# A nanobody against a Queuovirinae winged helix-turn-helix domain

The site on this winged helix-turn-helix DNA-binding domain protein, from unclassified Queuovirinae, posed a mixed chemical problem. A binder had to cover hydrophobic side chains while satisfying polar and charged groups on the neighboring helices and loop. All structures and binding effects described here were computed, not measured.

Target sequence: MPKKIKRLRTLLKNRKNHGKDTICYHLLTKWADMEGFEDWKAMVNDMTAEGWLAPMPSNDQIRFRITL

Starting nanobody: QVQLVESGGGSVQAGGSLRLSCAASGRTASNYNIAWFRQAPGKERENVAVIVVGLNLTYYAESVKGRFTISRDNAKNTVYLQMNSLKPEDTAVYYCAAGDPDSFRPFLPSSINYWGQGTQVTVSS

Predicted structure:
């Protein structure tokens, strides 16, 4: 549990370090699936509570700003 | 089946406030994303705000962020849109909408399963 979420944090940080400071929900759920998370919405709620993601306006997909 | 009934629309001066209500009926209404859309004359229907089922977050169109607040009262099975600091550009028919909880694109009208009848909001300068 804590180890899985730390891997996702590293993926988010690496994405931000490569100049991509947003992420769509679809990509985030693909990463979560690869790490074996079963409840993707609960995972996203945990990440936002930790201050790793913030919601952002969108006209297509659910998107987050990476706020690490 | 889900039925949605909007209320609270009307005419107001610029700078004023209105609160829209959306009463949902149906046992599974809580299983849907709930959104407000609006459509001004001659324009496409656009998303204003969304509550995504299972996320602790709300989403707003940039044009209304900081002025509008979407909320949900699960005990009353009702969704609200509090609209503050209204501008003439907010004049539109406002629709309550219930959409597929698994959609990655909850902001698109194509993701909506059920629409309310709409309520007119008119903001005078």
């Amino acid at each position: 549990m804590p180890k899985k979420i730390k891997r996702l944090r590293t993926l988010l940080k690496n994405r931000k370090n490569h100049g991509k400071d947003t992420i769509c929900y679809h990509l985030l759920t693909k990463w979560a699936d690869m790490e074996g998370f079963e409840d993707w919405k609960a995972m996203v709620n945990d990440m936002t509570a930790e201050g790793w993601l913030a919601p952002m306006p969108s006209n297509d997909q659910i998107r987050f700003r990476i706020t690490l | 089946q889900v039925q949605l009934v909007e209320s609270g629309g009307g005419s107001v001066q610029a700078g004023g406030s209105l609160r829209l209500s959306c009463a949902a009926s149906g046992r599974t209404a809580s299983n849907y994303n709930i959104a407000w859309f609006r459509q001004a004359p001659g324009k496409e229907r656009e998303n204003v705000a969304v509550i995504v089922v299972g996320l602790n977050l709300t989403y707003y169109a940039e044009s209304v962020k900081g002025r509008f607040t979407i909320s949900r009262d699960n005990a009353k099975n009702t969704v609200y849109l509090q609209m503050n600091s209204l501008k003439p550009e907010d004049t539109a028919v406002y629709y309550c909408a219930a959409g597929d909880p698994d959609s990655f694109r909850p902001f698109l009208p194509s993701s909506i399963n059920y629409w309310g009848q709409g309520t007119q909001v008119t903001v005078s300068s």

Numbering is sequential along each chain rather than by an antibody scheme. The nanobody initially met the target mainly through CDR2 and CDR3, and each round modified the working design, the best up to that point.

## Round 1: Gly54→Thr + Leu55→His + Phe104→Tyr

In CDR2, Gly54's backbone hydrogen-bonded to target Asn45, and Leu55 touched target Lys41 and Val44. In CDR3, Phe104 met target Tyr25, His26 and Gln61 and shared a backbone hydrogen bond with Ile62. Modeling suggested that the binder lost affinity with these substitutions. No reliable pose emerged to single out a cause, and the starting design stayed.

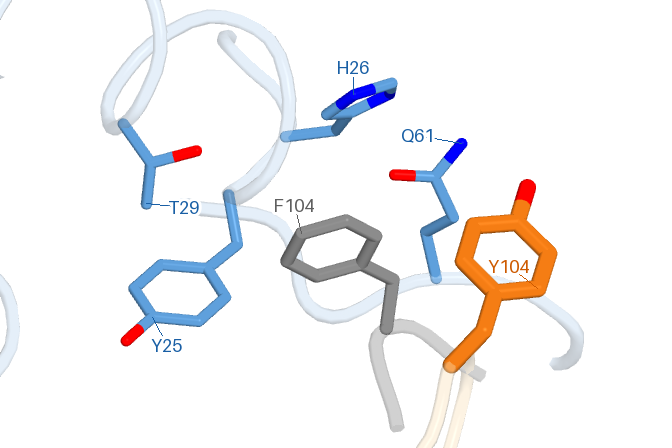
Phe104→Tyr, overlaid on the earlier pose near target Tyr25, His26 and Gln61, with the old side chain gray, the new orange and target residues blue. These views use one predicted model apiece and draw its polar contacts as dashes; a bond that most other predictions lack is treated as absent in the text.

## Round 2: Tyr59→Phe

Tyr59 in CDR2 rested against target Ile62. According to the prediction, phenylalanine made the binder better at holding the target. Its ring touched target Pro55 and Phe64 as well as Ile62, so removing the hydroxyl probably let it settle into this hydrophobic patch. Phe59 entered the working design.

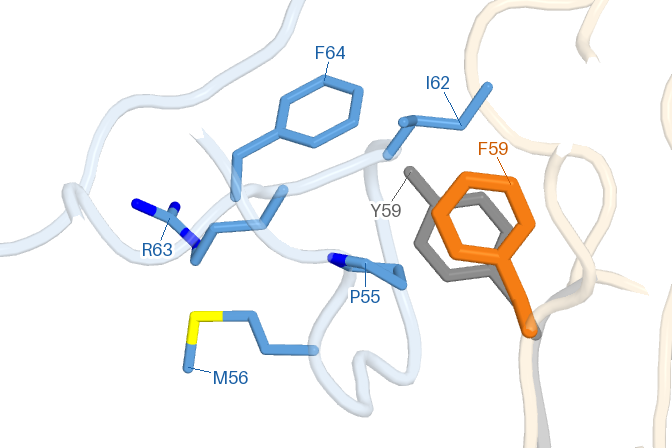
Tyr59→Phe with target Pro55, Ile62 and Phe64.

## Round 3: Leu57→Tyr + Arg105→Tyr + Leu108→Ser

Leu57 in CDR2 touched target Thr48, Pro55 and Phe64. In CDR3, Arg105 lay along target Asp60 and Gln61, forming a salt bridge with Asp60, while Leu108 grazed Asn59 and Asp60. Following these substitutions, predicted binding was reduced. Tyr57 kept leucine's partners, Ser108 made no lasting contact, and Tyr105 traded the salt bridge for a hydrogen bond to Gln61. The lost charge pair may have contributed.

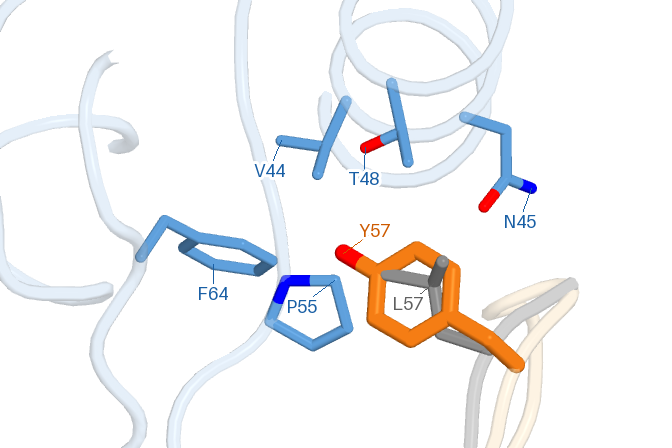
Leu57→Tyr with target Thr48, Pro55 and Phe64.

## Round 4: Arg105→Asn

This round changed only the arginine paired with target Asp60. The modeled complex showed impaired binding. Asn105 still touched Asp60 and Gln61 and hydrogen-bonded to the Gln61 backbone, but a short neutral amide apparently could not make up for the salt bridge.

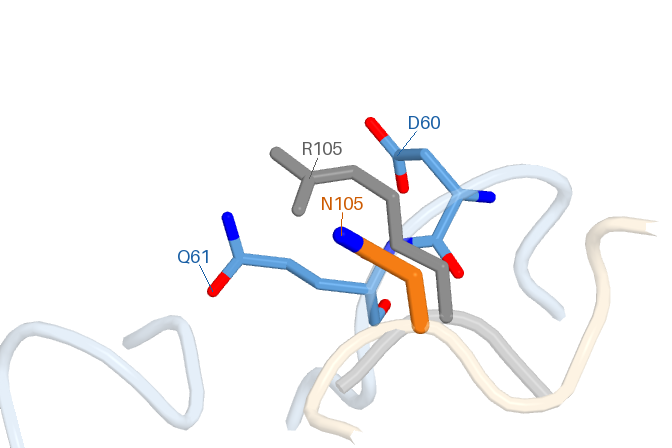
Arg105→Asn with target Asp60 and Gln61.

## Round 5: Gly54→Trp

Gly54 reached the target helix through its backbone hydrogen bond to Asn45. Given tryptophan, the binder was expected to bind far worse, and it had no dependable pose. Glycine allows close approach and unusual backbone angles, either of which a side chain might have prevented.

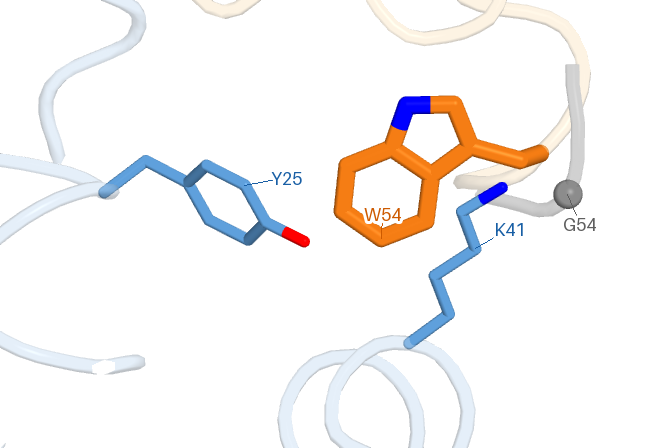
Gly54→Trp with target Tyr25 and Lys41.

## Round 6: Leu55→Asp

Leu55 lay against target Lys41 and Val44. Predicted affinity declined sharply from that of the working design, and the binder could not be placed with confidence. Despite the lysine's charge, this spot probably favored hydrophobic cover for valine and the lysine's carbon chain.

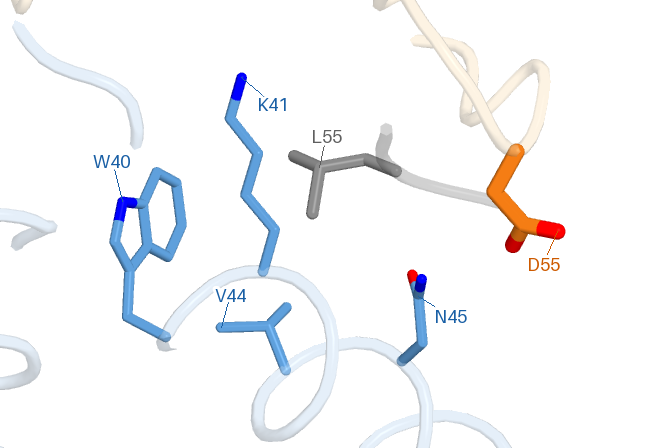
Leu55→Asp, overlaid on the earlier pose near target Lys41 and Val44.

## Round 7: Asn56→Asp

Asn56 in CDR2 touched target Asn45 and hydrogen-bonded to it through the backbone. Modeling suggested a large gain in affinity, and Asp56 was carried forward.

Its own contacts were unchanged. Elsewhere, binder Leu55 reached target Phe64 and Leu57 reached Ala54, while Phe107 lost target Asn59 and Gln61. A negative charge may have suited the helix bearing Lys41, but the contacts did not explain the gain.

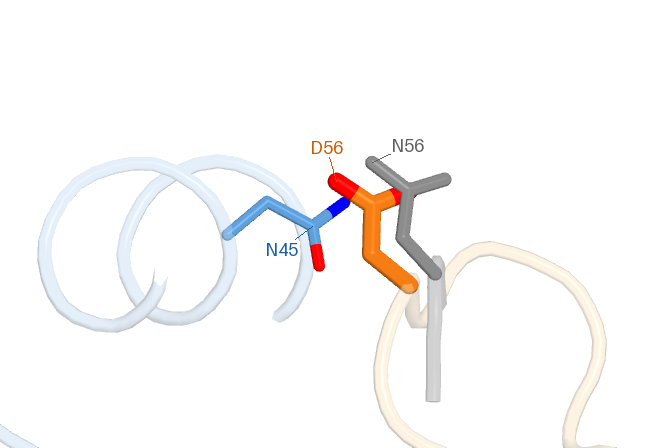
Asn56→Asp with target Asn45.

## Round 8: Thr58→Pro + Phe104→Trp + Leu108→Ile

Binder Thr58 and Leu108 only brushed target Pro55 and Asn59, respectively. Phe104 at this stage touched target Tyr25 and kept its backbone bond with Ile62. The prediction made this variant better at holding the target, and all three substitutions joined the working design.

Trp104 kept that bond and spanned Tyr25, His26 and Gln61, while Pro58 and Ile108 remained peripheral. Binder Asp56 added a hydrogen bond to Asn45, although Leu55 and Leu57 lost target Phe64, and Leu57 also lost Ala54. The broader ring plausibly helped, but its share was not isolated.

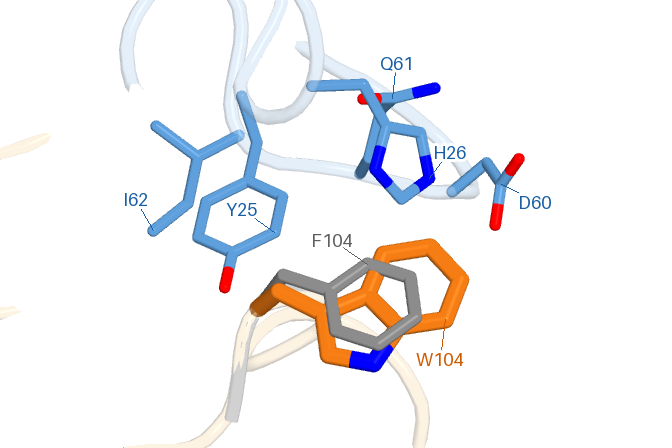
Phe104→Trp with target Tyr25, His26, Gln61 and Ile62.

## Round 9: Pro106→Tyr

Pro106 in CDR3 sat against target Ile62. With tyrosine, predicted binding was greatly reduced. Tyr106 found no steady partner, the backbone bonds from binder Pro101 to Lys41 and Trp104 to Ile62 disappeared, and Arg105 no longer lay against Asp60. Proline had probably shaped the loop for its neighbors.

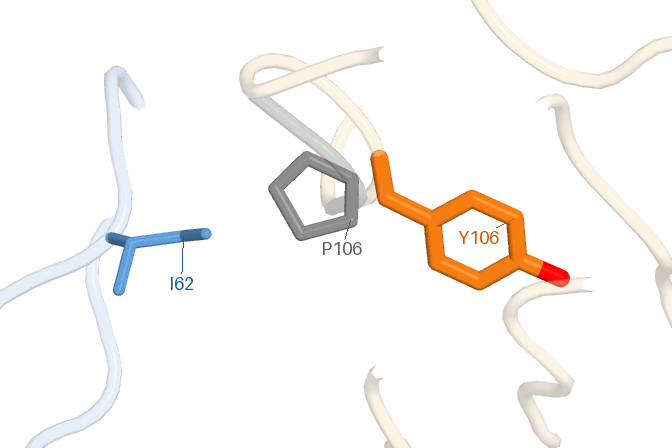
Pro106→Tyr with target Ile62.

## Round 10: Gly54→Arg

Arginine replaced the glycine whose backbone bonded to target Asn45. The modeled complex showed severely impaired binding and no trustworthy pose. Together with the tryptophan result, this suggested little tolerance for bulk, and repulsion from target Lys41 may have added to the cost.

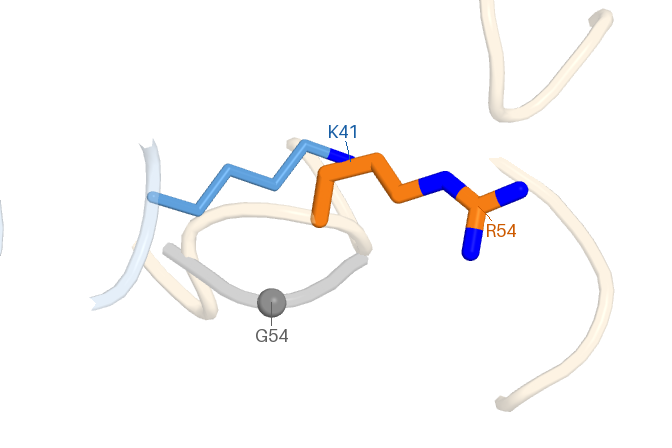
Gly54→Arg, overlaid on the earlier pose near target Lys41.

## Round 11: Phe59→Ile

Phe59 covered target Pro55, Ile62 and Phe64. Given isoleucine, the binder was expected to bind worse. Ile59 touched only target Met56, although binder Leu55 regained Phe64. Hydrophobicity alone seemed insufficient, as the shorter, branched side chain did not span the patch.

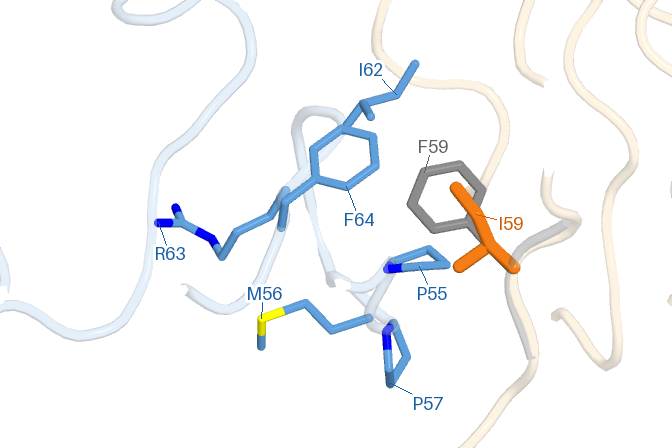
Phe59→Ile with target Pro55, Met56, Ile62 and Phe64.

## Round 12: Phe59→Tyr + Ser103→Thr + Arg105→Tyr

Phe59 occupied the hydrophobic patch, Ser103 in CDR3 skimmed target Ile62, and Arg105 paired with target Asp60. Predicted affinity fell far below that of the working design.

Tyr59 kept the patch and added target Met56 and a hydrogen bond to the Arg63 backbone, while Thr103 stayed marginal. Tyr105 lacked the salt bridge, binder Pro101 lost its bond to Lys41, Val52 lost Ile62, and Trp104 lost Gln61. The result fitted the earlier preferences for Phe59 and Arg105.

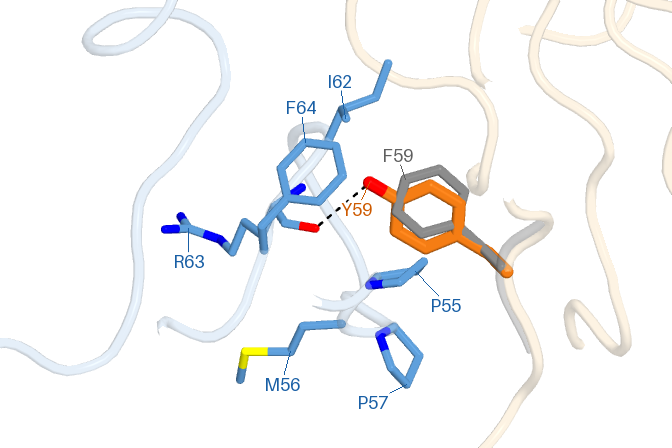
Phe59→Tyr with target Pro55, Met56, Ile62, Arg63 and Phe64.

## Round 13: Pro106→Val

Valine replaced the similarly sized proline beside target Ile62. Modeling suggested that the binder lost affinity. Val106 only grazed Ile62, and target Asp60 now lay against binder Trp104 instead of Arg105. Valine probably fitted better than tyrosine but lacked proline's backbone restraint.

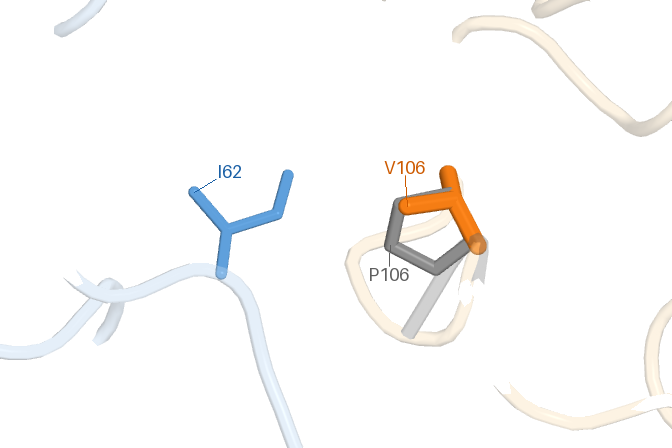
Pro106→Val with target Ile62.

## Round 14: Phe107→Lys

Phe107 in CDR3 lay across target Ser58, Gln61 and Ile62. According to the prediction, lysine made the binder much worse at holding the target, with no credible pose. A flexible, charged chain was probably a poor replacement for a flat ring, even with target Asp60 nearby.

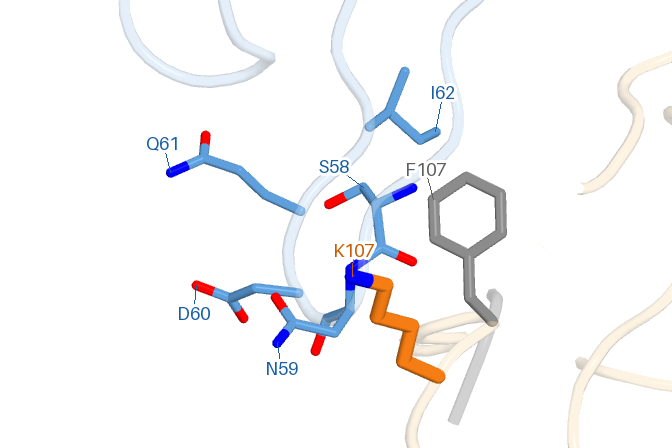
Phe107→Lys, overlaid on the earlier pose near target Ser58, Asp60, Gln61 and Ile62.

## Round 15: Pro101→Trp

Pro101 in CDR3 hydrogen-bonded to target Lys41 through its backbone. Following this substitution, predicted binding dropped steeply. Trp101 leaned on Lys41 but lacked the bond, suggesting that backbone placement mattered more here than added surface.

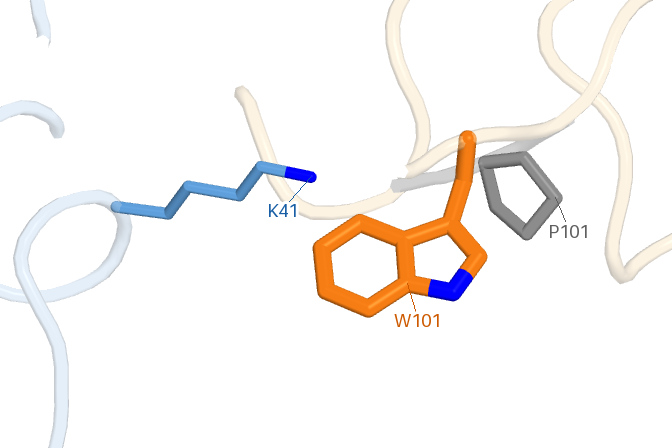
Pro101→Trp with target Lys41.

## Round 16: Phe107→Ile

Isoleucine replaced the ring that covered target Ser58, Gln61 and Ile62. The modeled complex showed weaker binding. Ile107 retained only Ser58, and binder Val52 also lost Ile62. A nonpolar side chain cost less than lysine, but apparently lacked the ring's reach.

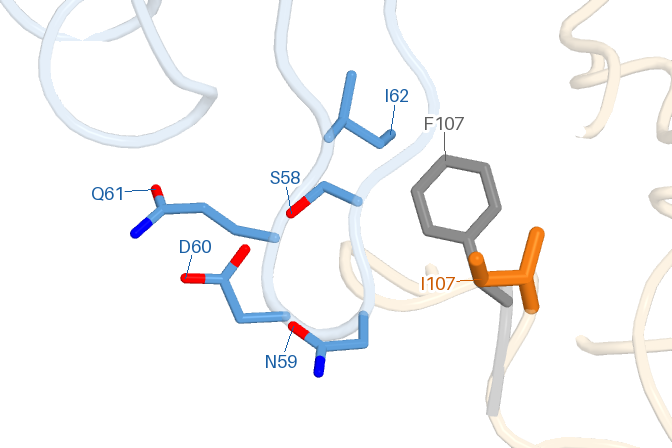
Phe107→Ile with target Ser58, Gln61 and Ile62.

## Round 17: Phe59→Tyr + Arg105→Lys + Pro106→Gly

Phe59 and Pro106 both touched target Ile62, and Arg105 formed the salt bridge with Asp60. Given these substitutions, the binder was expected to bind far worse.

The pose shifted: Tyr59 met only target Met56, Lys105 scarcely reached Asp60, and Gly106 brushed Ser58 and Asn59. Binder Val52, Leu55 and Pro101 lost target Ile62, Trp40 and Lys41, respectively. Glycine may have loosened the loop, so this was no clean test of lysine.

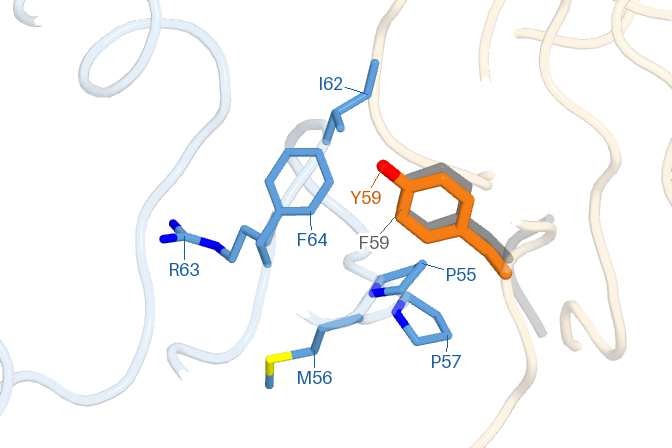
Phe59→Tyr with target Pro55, Met56, Ile62 and Phe64.

## Round 18: Phe59→Trp

A larger ring replaced the phenylalanine on target Pro55, Ile62 and Phe64. Predicted affinity declined greatly. Trp59 kept those partners and added target Met56, while binder Leu55 lost Trp40. The extra bulk may have displaced CDR2, though the contacts hardly accounted for so large a loss.

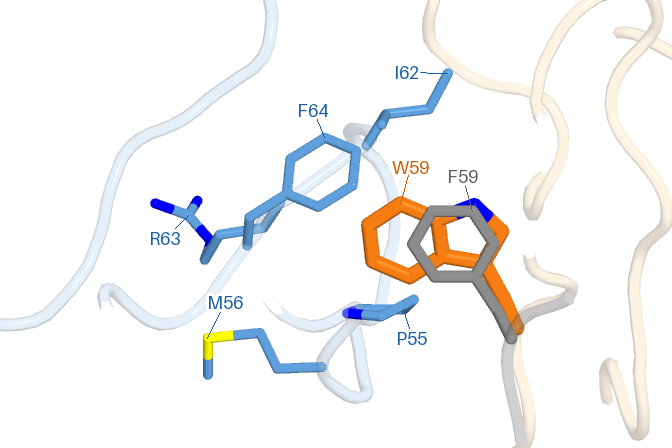
Phe59→Trp with target Pro55, Met56, Ile62 and Phe64.

## Round 19: Val52→Ile + Gly54→Arg + Phe59→Gly

In CDR2, Val52 touched target Ile62, Gly54 bonded to Asn45, and Phe59 covered the hydrophobic patch. Modeling suggested a large loss of affinity and gave no reliable pose. Arg54 had been costly alone, and removing the ring probably hurt too, leaving the effect of Ile52 unknown.

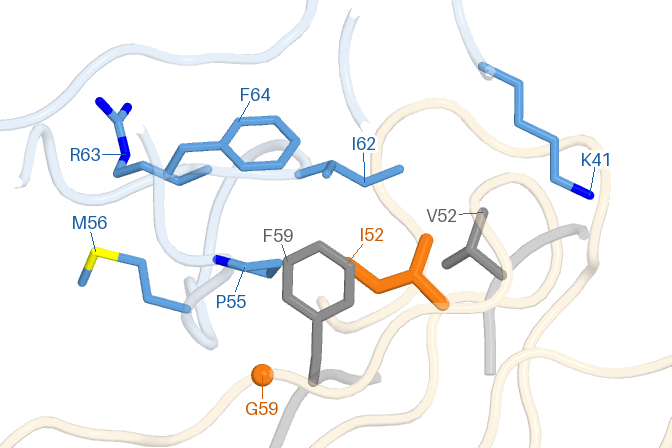
Phe59→Gly and Val52→Ile with target Pro55, Ile62 and Phe64.

## The resulting design and what the target favored

The best design came from round 8 and carried Asn56→Asp + Thr58→Pro + Tyr59→Phe + Phe104→Trp + Leu108→Ile. Its interface was modeled confidently, and its predicted binding was far better than the starting nanobody's.

Final nanobody: QVQLVESGGGSVQAGGSLRLSCAASGRTASNYNIAWFRQAPGKERENVAVIVVGLDLPFYAESVKGRFTISRDNAKNTVYLQMNSLKPEDTAVYYCAAGDPDSWRPFIPSSINYWGQGTQVTVSS

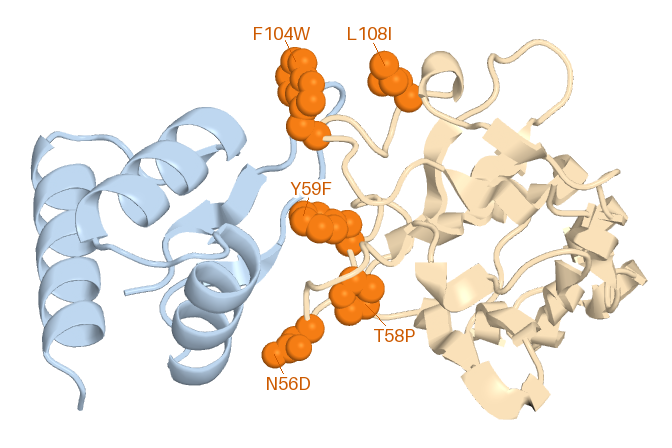
The final complex, with the target pale blue, the binder pale orange and side chains that differ from the start as orange spheres.

The predictions favored hydrophobic cover around target Ile62, supplied by binder Val52, Phe59, Pro106 and Phe107. Phenylalanine suited position 59 better than smaller, larger or hydroxyl-bearing replacements, and position 107 better than isoleucine or lysine. Trp104 covered target Tyr25 and His26, though it was only tested in combination.

Along the target's Lys41–Asn45 helix, the models favored glycine at binder position 54, hydrophobic leucine at 55 and aspartate at 56. In CDR3, they favored Arg105 opposite target Asp60 and prolines at 101 and 106. The changes to avoid were bulk at 54, negative charge at 55, loss of the Asp60 salt bridge, and substitutions that traded backbone hydrogen bonds for larger side chains.